The target is the type I restriction enzyme HsdR N-terminal domain-containing protein from Bacteroidota.

Target sequence: MQKLNLPEYGFRVKVNPAGRFVLDIFRRKYVLFTPEEEVRQRFAWFLAREMGYPASLMMTEQSLKLNEMTWRCDILVHKPAGFPAVLVECKAPGVRITRETFDQVARYNLVFRVRYLMVTNGLSHYCCRVDFGLQKVVFLEEIPSYDSLE

Starting design, an 87-residue minibinder: MSKKTKKNIKKYKKFMEEAEEVVKLFKEAGFSDEELLEVAAYLSKQFQEKGINFKKLKKKAKKRVKKYADNKNKKSVVEFVKKLLEE

Predicted structure:
């Protein structure tokens, strides 16, 4: 695996004939340990351990299935009142993040309608704030702390 | 986690489940992936703004979506769903 720009968090990994699996503490089950899954797990822990995001308000792998398309949210974060606030899309480290990446996340946000969108490939991490009234987004210089979320 | 926080998280999850059931009716009627997205997005907006009576919406959609799909001069899926919600 490529070296990521995220801390290692000592994940529990098990190996069996079906493959390598990592314990997802947010879903409380073992999931297939792919490069993208490693990014998802490390970024979720980064938010929780470093940026003050309450783990109890974070959910991984939320999705809505439409035909053969799946609208998914890799990490969904809620405000203390219980409303969705942050949508995170995780890519494998070999995937470059482009404007098209954000257009895709914005399409998911047509359904989730959160105020903050994040995209990471484990090497670069981006965040923008969405203003639905003005129909515009503002890119932030860094991933915001939980307490700074509007 | 407070009781209100748990209630709101559960309410949002229920919305996702109900919206998926409605969208499935359009899928079964042969609408495109883009049209399914338009329905889901509109439902999400309405849910956040006004709430949705999904039981009533599903009943109306089950009755009418096939005829709507077969109309070669049909209005957009969003206009169709809006009308179902207004009735």
């Amino acid at each position: 695996m490529q070296k990521l720009n995220l801390p290692e968090y000592g994940f529990r990994v098990k190996v069996n004939p079906a493959g390598r699996f990592v314990l997802d503490i947010f879903r409380r089950k073992y999931v297939l340990f792919t490069p993208e899954e490693e990014v998802r797990q490390r970024f979720a822990w980064f938010l929780a351990r470093e940026m003050g995001y309450p783990a109890s308000l974070m959910m991984t792998e939320q999705s809505l299935k439409l035909n053969e398309m799946t609208w998914r949210c890799d990490i969904l974060v809620h405000k203390p009142a219980g409303f969705p606030a942050v949508l995170v899309e995780c890519k494998a480290p070999g995937v470059r993040i482009t404007r098209e990446t954000f257009d895709q996340v914005a399409r998911y946000n047509l359904v989730f309608r959160v105020r903050y969108l994040m995209v990471t490939n484990g090497l670069s991490h981006y965040c923008c704030r969405v203003d639905f009234g003005l129909q515009k987004v503002v890119f932030l210089e860094e991933i915001p702390s939980y307490d700074s979320l509007e | 986690m407070s009781k209100k926080t748990k209630k709101n998280i559960k309410k949002y999850k229920k919305f996702m489940e109900e919206a998926e059931e409605v969208v499935k009716l359009f899928k079964e009627a042969g609408f495109s992936d883009e049209e399914l997205l338009e329905v889901a997005a509109y439902l999400s907006k309405q849910f956040q703004e006004k709430g949705i009576n999904f039981k009533k919406l599903k009943k109306k959609a089950k009755k009418r979506v096939k005829k709507y799909a077969d109309n070669k001069n049909k209005k957009s899926v969003v206009e169709f769903v809006k009308k179902l919600l207004e009735e």

Every structure and every statement about binding below is inferred from computed models; nothing has been measured in the laboratory.

## Variant 1: serine 44 to threonine

Ser44 lies on the binder's second helix. Its side chain hydrogen-bonds to the backbone of the target's Val111 and rests against that residue. The edit, serine 44 to threonine, adds one methyl group and keeps the hydroxyl. The variant is predicted to bind worse, so the working design keeps Ser44. Thr44 retains both contacts with Val111 and also touches the target's Arg113, so the contacts do not explain the loss.

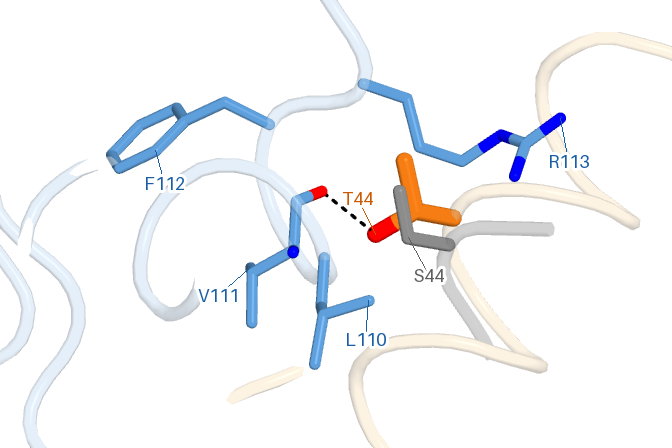
Serine 44 to threonine, with the old side chain gray, the new one orange, and target residues Leu110, Val111, Phe112 and Arg113 blue. The close-ups each come from a single predicted structure, whose polar contacts are dashed; some don't hold up in repeat predictions, and the text doesn't count them.

## Variant 2: glutamate 20 to aspartate, aspartate 33 to glutamate, lysine 45 to histidine

Three binder residues change together. On helix 1, Glu20 lies against the target's Leu64. On helix 2, Asp33 hydrogen-bonds to the target's Asn67 and also touches Met69, while Lys45 lies along Arg113. By the score the triple variant is inferior, and none of its edits is carried forward. The model does not place the new interface reliably, so no new contacts can be read. The first two edits keep the negative charge and alter only side-chain length, which may disturb the fit, but the three effects cannot be separated.

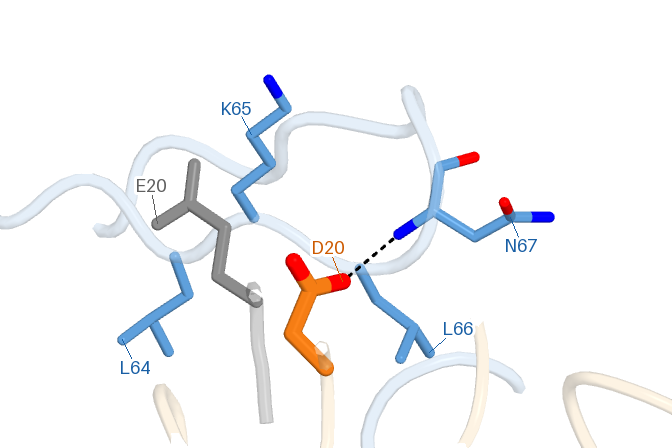
Glutamate 20 to aspartate, beside target residues Leu64, Lys65, Leu66 and Asn67.

## Variant 3: alanine 41 to tyrosine

Ala41, on the binder's second helix, makes a small nonpolar contact with the target's Leu110. The edit, alanine 41 to tyrosine, puts a large aromatic ring there. Computed binding goes down by a wide margin, and Ala41 stays. No dependable placement of Tyr41 emerges. The likely reason is size: the space beside Leu110 may not admit so bulky a side chain.

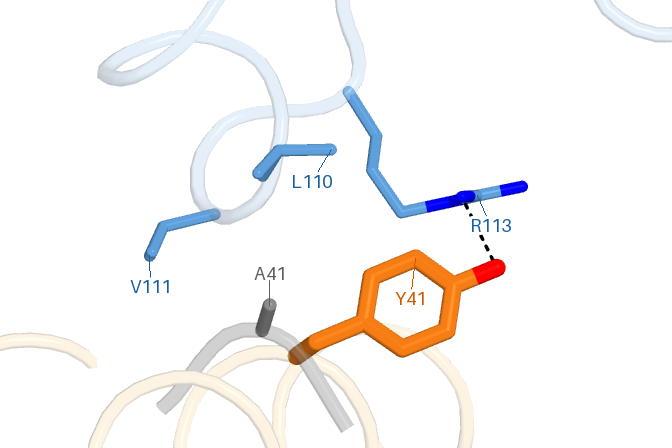
Alanine 41 to tyrosine, beside target residues Leu110, Val111 and Arg113.

## Variant 4: tyrosine 12 to methionine, glutamate 20 to aspartate, alanine 41 to leucine

Tyr12 and Glu20 are on the binder's first helix, where Tyr12 touches the target's Pro84 and Phe112 and Glu20 touches Leu64. Ala41, on helix 2, again faces Leu110. With all three edits, predicted binding is much weaker, and the working design is unchanged. The interface is not modelled with confidence. Leucine is also larger than alanine, so crowding at position 41 may contribute, though the other two edits could matter as much.

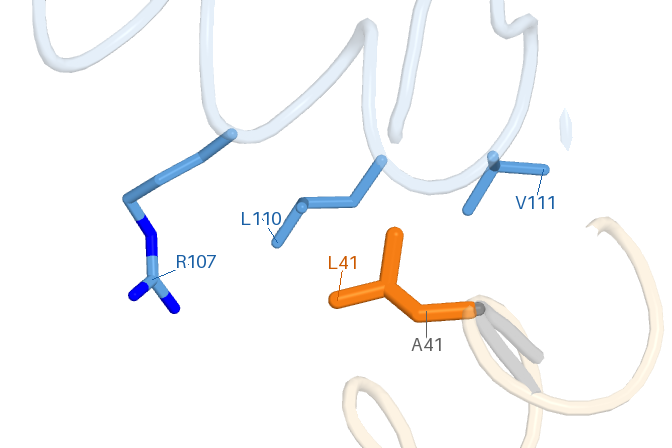
Alanine 41 to leucine, laid onto the earlier design's pose, beside target residues Arg107, Leu110 and Val111.

## Variant 5: methionine 16 to arginine

Met16, on the binder's first helix, is in nonpolar contact with the target's Leu64, Val111 and Phe112. The edit, methionine 16 to arginine, replaces it with a long, positively charged side chain. The variant is predicted to strengthen binding, and Arg16 enters the working design. Arg16 gives up Leu64 and Val111, keeps Phe112 and gains a hydrogen bond to the target's Gln62. That polar partner, which methionine cannot satisfy, probably accounts for the gain.

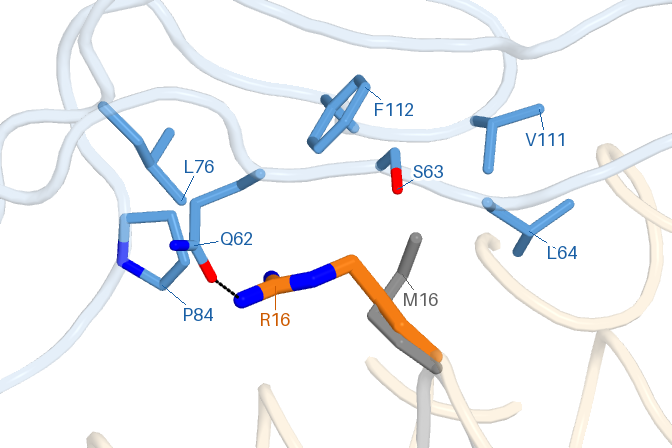
Methionine 16 to arginine, beside target residues Gln62, Ser63, Leu64, Leu76, Pro84, Val111 and Phe112.

## Variant 6: asparagine 8 to phenylalanine, arginine 16 to methionine, valine 23 to isoleucine

All three edits fall on the binder's first helix. The side chain of Asn8 hydrogen-bonds to the backbone of the target's Ala81 and touches Gly82 and Phe83. Arg16 reaches Gln62 and Phe112, and Val23 touches Leu66. The combination is predicted to bind far worse, so the working design retains all three original residues. No trustworthy pose is available. Phenylalanine and methionine cannot replace the side-chain hydrogen bonds of Asn8 and Arg16, a plausible cause, but the edits are not isolated.

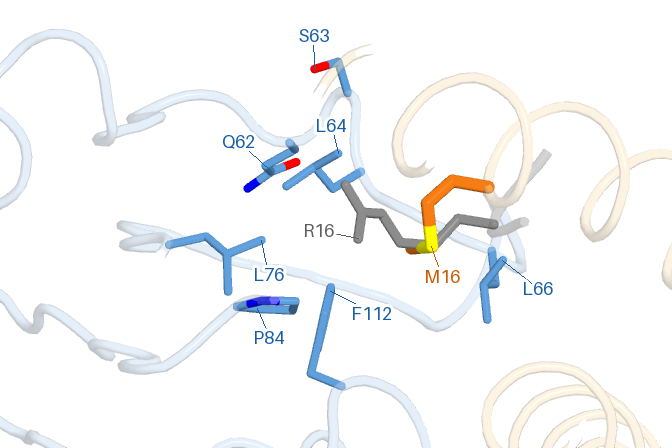
Arginine 16 to methionine, beside target residues Gln62, Ser63, Leu64, Leu66, Leu76, Pro84 and Phe112.

## Variant 7: alanine 29 to valine

Ala29 belongs to the binder's first helix but has no steady contact with the target. The edit, alanine 29 to valine, enlarges it slightly. Predicted binding is essentially unchanged, and the working design keeps alanine. Val29 makes no steady target contact either, which fits the neutral result.

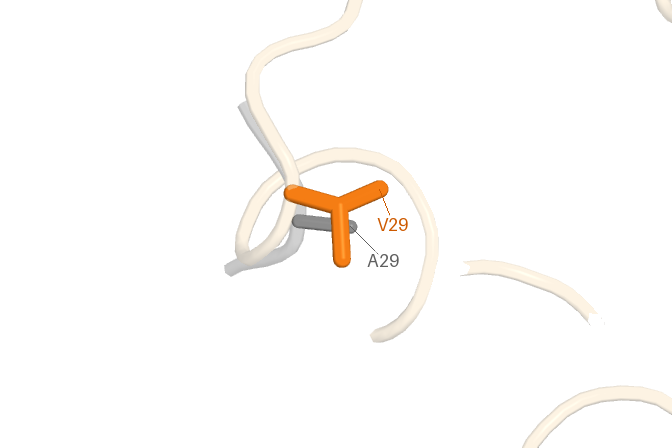
Alanine 29 to valine, with no target residue close enough to be drawn.

## Variant 8: glutamate 20 to glutamine, lysine 45 to aspartate, glutamine 48 to tyrosine

In the working design, the binder's Glu20 rests on the target's Lys65. Lys45 and Gln48, both on helix 2, meet Arg113, and Gln48 hydrogen-bonds to its side chain and its backbone. Together the three edits give weaker predicted binding, and none is kept. Gln20 gains hydrogen bonds to the backbone of Leu64 and Lys65, and Tyr48 bonds to the backbone of Phe112. However, Asp45 has little contact with Arg113, both Gln48 bonds to Arg113 disappear, and the binder's Lys27 loses Asn67. These losses may outweigh the gains.

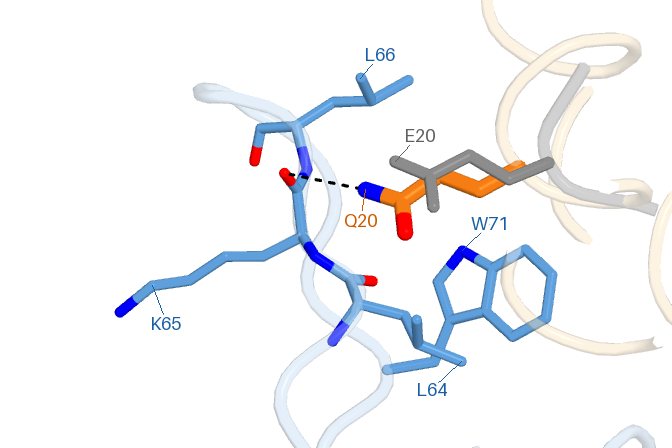
Glutamate 20 to glutamine, beside target residues Leu64, Lys65, Leu66 and Trp71.

## Variant 9: isoleucine 9 to valine

Ile9, on the binder's first helix, touches the target's Met59, His78 and Gly82. The edit, isoleucine 9 to valine, removes one methylene group. The variant is inferior by the score, and Ile9 remains. Val9 still meets His78 and Gly82 but no longer reaches Met59. The shorter side chain probably leaves that nonpolar contact unfilled.

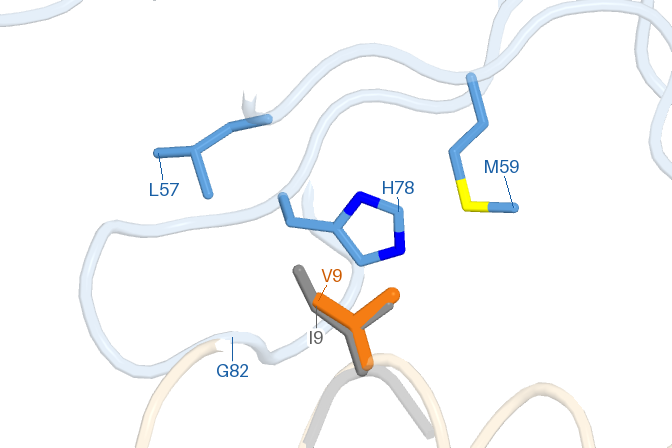
Isoleucine 9 to valine, beside target residues Leu57, Met59, His78 and Gly82.

## Variant 10: asparagine 8 to arginine, arginine 16 to phenylalanine, leucine 37 to arginine

Asn8 bonds to the backbone of the target's Ala81, and Arg16 bonds to Gln62. Leu37, on the binder's second helix, touches Trp71 and Leu110. Computed binding falls sharply with the three edits, and the working design stands. Arg8 preserves the contacts of Asn8, and Phe16 touches Val111 and Phe112 but loses Gln62. Arg37 lies close to the target's Arg107, and the binder's Glu34 loses its salt bridge to that same residue. Repulsion between like charges is a likely contributor, though not an isolated one.

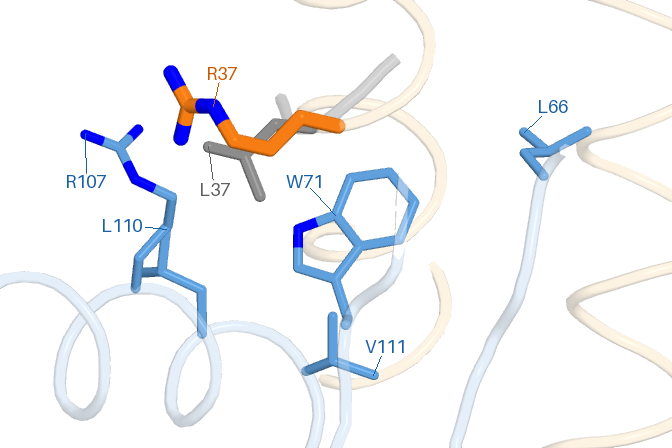
Leucine 37 to arginine, beside target residues Leu66, Trp71, Arg107, Leu110 and Val111.

## Variant 11: glutamate 34 to lysine, serine 44 to threonine, glutamine 48 to isoleucine

These edits all lie on the binder's second helix. Glu34 forms a salt bridge with the target's Arg107, Ser44 bonds to the backbone of Val111, and Gln48 bonds to Arg113. The variant is predicted to weaken binding greatly, and all three residues stay as they were. The modelled pose is too uncertain to yield contacts. Lys34 would set a positive charge against Arg107 and Ile48 cannot hydrogen-bond through its side chain, so either may contribute.

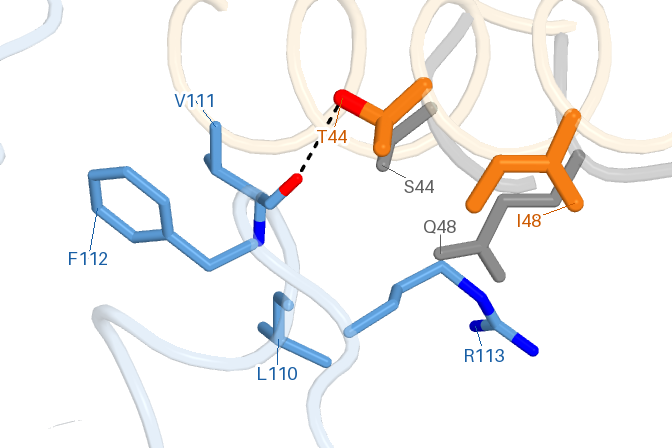
Serine 44 to threonine and glutamine 48 to isoleucine, beside target residues Leu110, Val111, Phe112 and Arg113.

## Variant 12: asparagine 8 to arginine, leucine 37 to arginine, glutamine 48 to arginine

Three arginines replace binder residues that meet the target at Ala81 to Phe83 (Asn8), at Trp71 and Leu110 (Leu37), and at Arg113 (Gln48). Predicted binding is far weaker, and the working design does not change. No reliable contacts can be assigned. Added positive charge near the target's Arg107 and Arg113 is a reasonable suspect, but the edits are not tested apart.

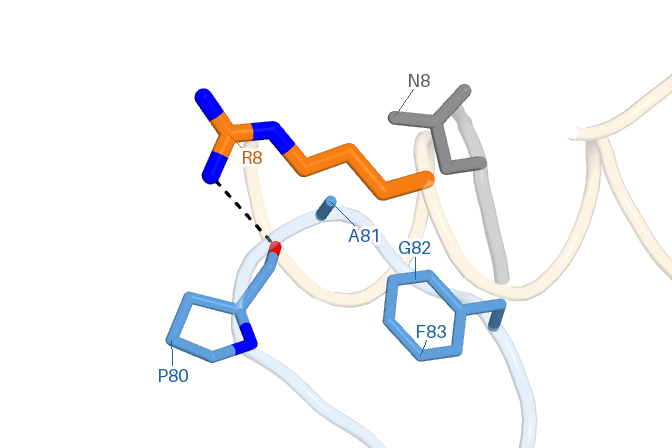
Asparagine 8 to arginine, beside target residues Pro80, Ala81, Gly82 and Phe83.

## Variant 13: asparagine 8 to serine, leucine 37 to phenylalanine, serine 44 to asparagine

The same binder positions 8 and 37 change again, now with Ser44, whose side chain bonds to the backbone of the target's Val111. By the score this variant is inferior by a large margin, and nothing is carried forward. The pose is unsettled. Each edit alters side-chain size at a contact point, which may upset the fit, but the predictions do not show which one matters.

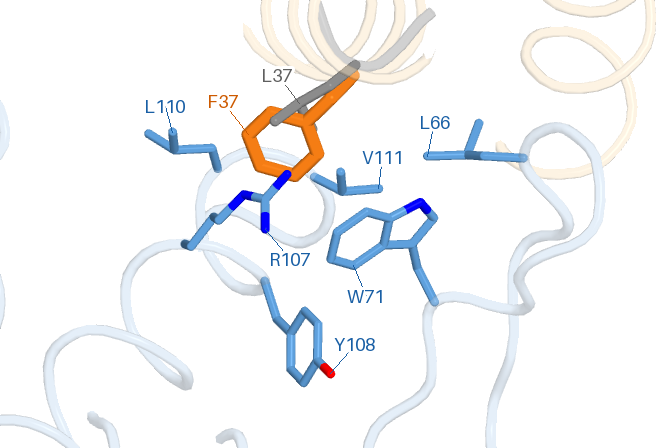
Leucine 37 to phenylalanine, beside target residues Leu66, Trp71, Arg107, Tyr108, Leu110 and Val111.

## Variant 14: valine 23 to aspartate

Val23, on the binder's first helix, makes a nonpolar contact with the target's Leu66. The edit, valine 23 to aspartate, introduces a negative charge. Computed binding drops steeply, and Val23 is retained. The model gives no firm position for Asp23. A charged group facing nonpolar Leu66 is the probable problem.

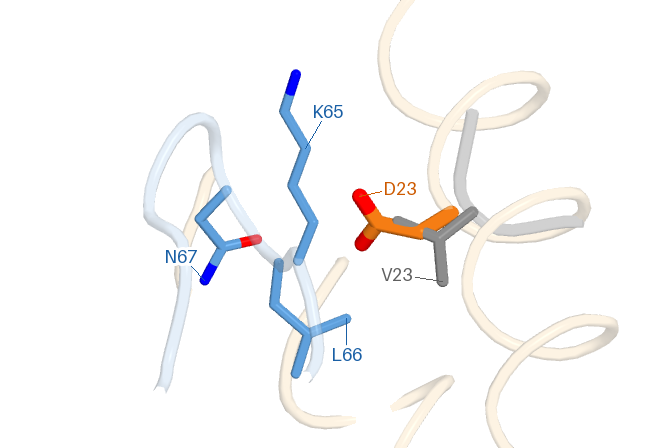
Valine 23 to aspartate, beside target residues Lys65, Leu66 and Asn67.

## Variant 15: valine 23 to glycine, leucine 36 to isoleucine, lysine 62 to arginine

Val23 touches the target's Leu66, and Leu36, on the binder's second helix, touches Asn67. Lys62, on helix 3, has no steady target contact. The triple variant is predicted to bind better, and all three edits join the working design. Gly23 loses Leu66, but Ile36 now touches both Leu66 and Asn67, and the binder's Lys27 forms a salt bridge with the target's Glu68. These new contacts may compensate for the loss, although the gain cannot be assigned to one edit.

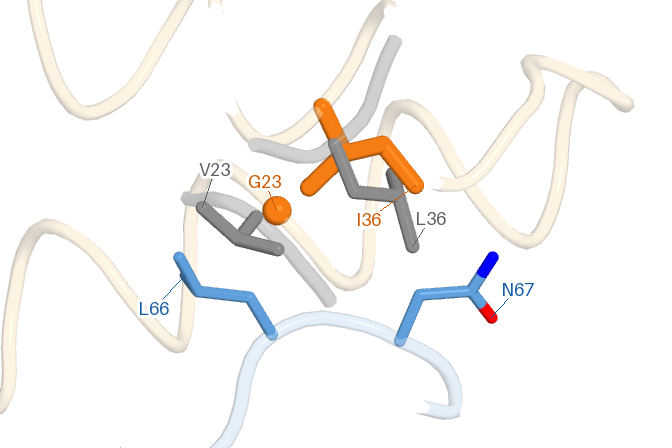
Leucine 36 to isoleucine and valine 23 to glycine, beside target residues Leu66 and Asn67.

## Variant 16: lysine 13 to glutamine, glutamate 17 to lysine, asparagine 73 to aspartate

Lys13, on the binder's first helix, only grazes the target's Gln62. Glu17, on the same helix, and Asn73, in a loop, have no steady target contact. With these edits predicted binding is stronger, and all three are carried forward. Gln13 now hydrogen-bonds to Gln62, while Lys17 and Asp73 still lack steady contacts. The new polar contact is the only visible explanation, but it does not exclude a contribution from the other edits.

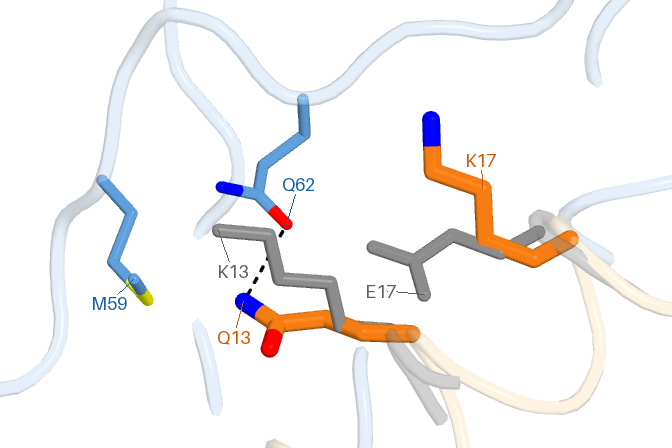
Lysine 13 to glutamine and glutamate 17 to lysine, beside target residues Met59 and Gln62.

## Variant 17: asparagine 8 to arginine, aspartate 33 to glutamate, lysine 45 to aspartate

Asn8 bonds to the backbone of the target's Ala81. Asp33 bonds to Asn67 and to the backbone of Glu68, and Lys45 touches Arg113. The combination is predicted to bind much worse, and the working design keeps its original residues. The interface cannot be placed with confidence, so the contacts offer no explanation and the three effects remain entangled.

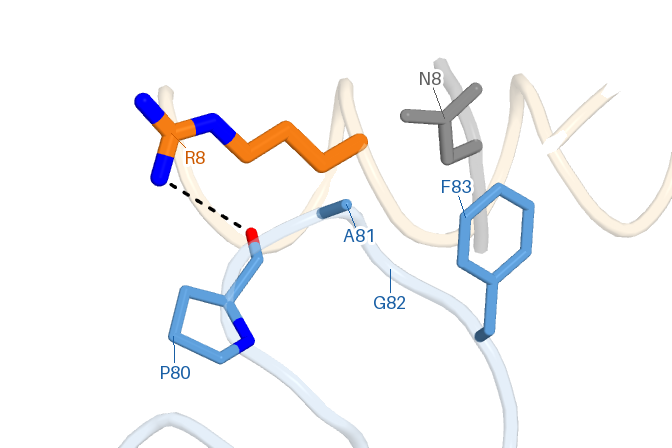
Asparagine 8 to arginine, beside target residues Pro80, Ala81, Gly82 and Phe83.

## The final design and what the target favors

The working design after variant 16 is the overall best, and its predicted binding is far stronger than that of the starting design.

Final design: MSKKTKKNIKKYQKFRKEAEEVGKLFKEAGFSDEEILEVAAYLSKQFQEKGINFKKLKKKARKRVKKYADNKDKKSVVEFVKKLLEE

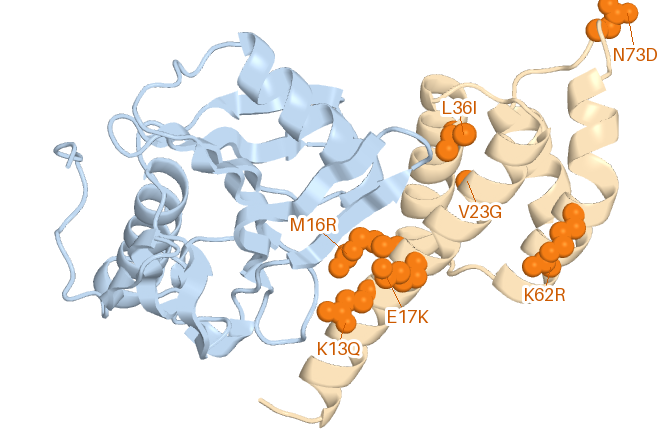
The whole final complex, with the target pale blue, the binder pale orange, and the side chains that differ from the start shown as orange spheres.

The predictions favor a binder whose first two helices combine small nonpolar contacts with well-placed polar ones. The clearest lessons come from edits made alone. Position 16 favors arginine, which reaches the target's Gln62, over methionine. Position 9 favors isoleucine, long enough to touch Met59. Position 41 favors small alanine beside Leu110, and tyrosine is strongly disfavored. Position 44 favors serine over threonine, for no visible reason. Position 23 tolerates glycine alongside other edits but not aspartate, so a negative charge near Leu66 is best avoided.

Other lessons are less certain, because the edits came in groups. Glutamine at position 13 and isoleucine at position 36 accompany gains and add contacts with Gln62 and Leu66. Asn8, Glu20, Asp33, Lys45 and Gln48 appear worth keeping, since every combination that replaces any of them is predicted to bind worse, yet none is tested alone. The same holds for nonpolar Leu37 and for Glu34, whose negative charge pairs with Arg107. Extra positive charge near Arg107 or Arg113 is a sensible thing to avoid, though its separate cost is unknown.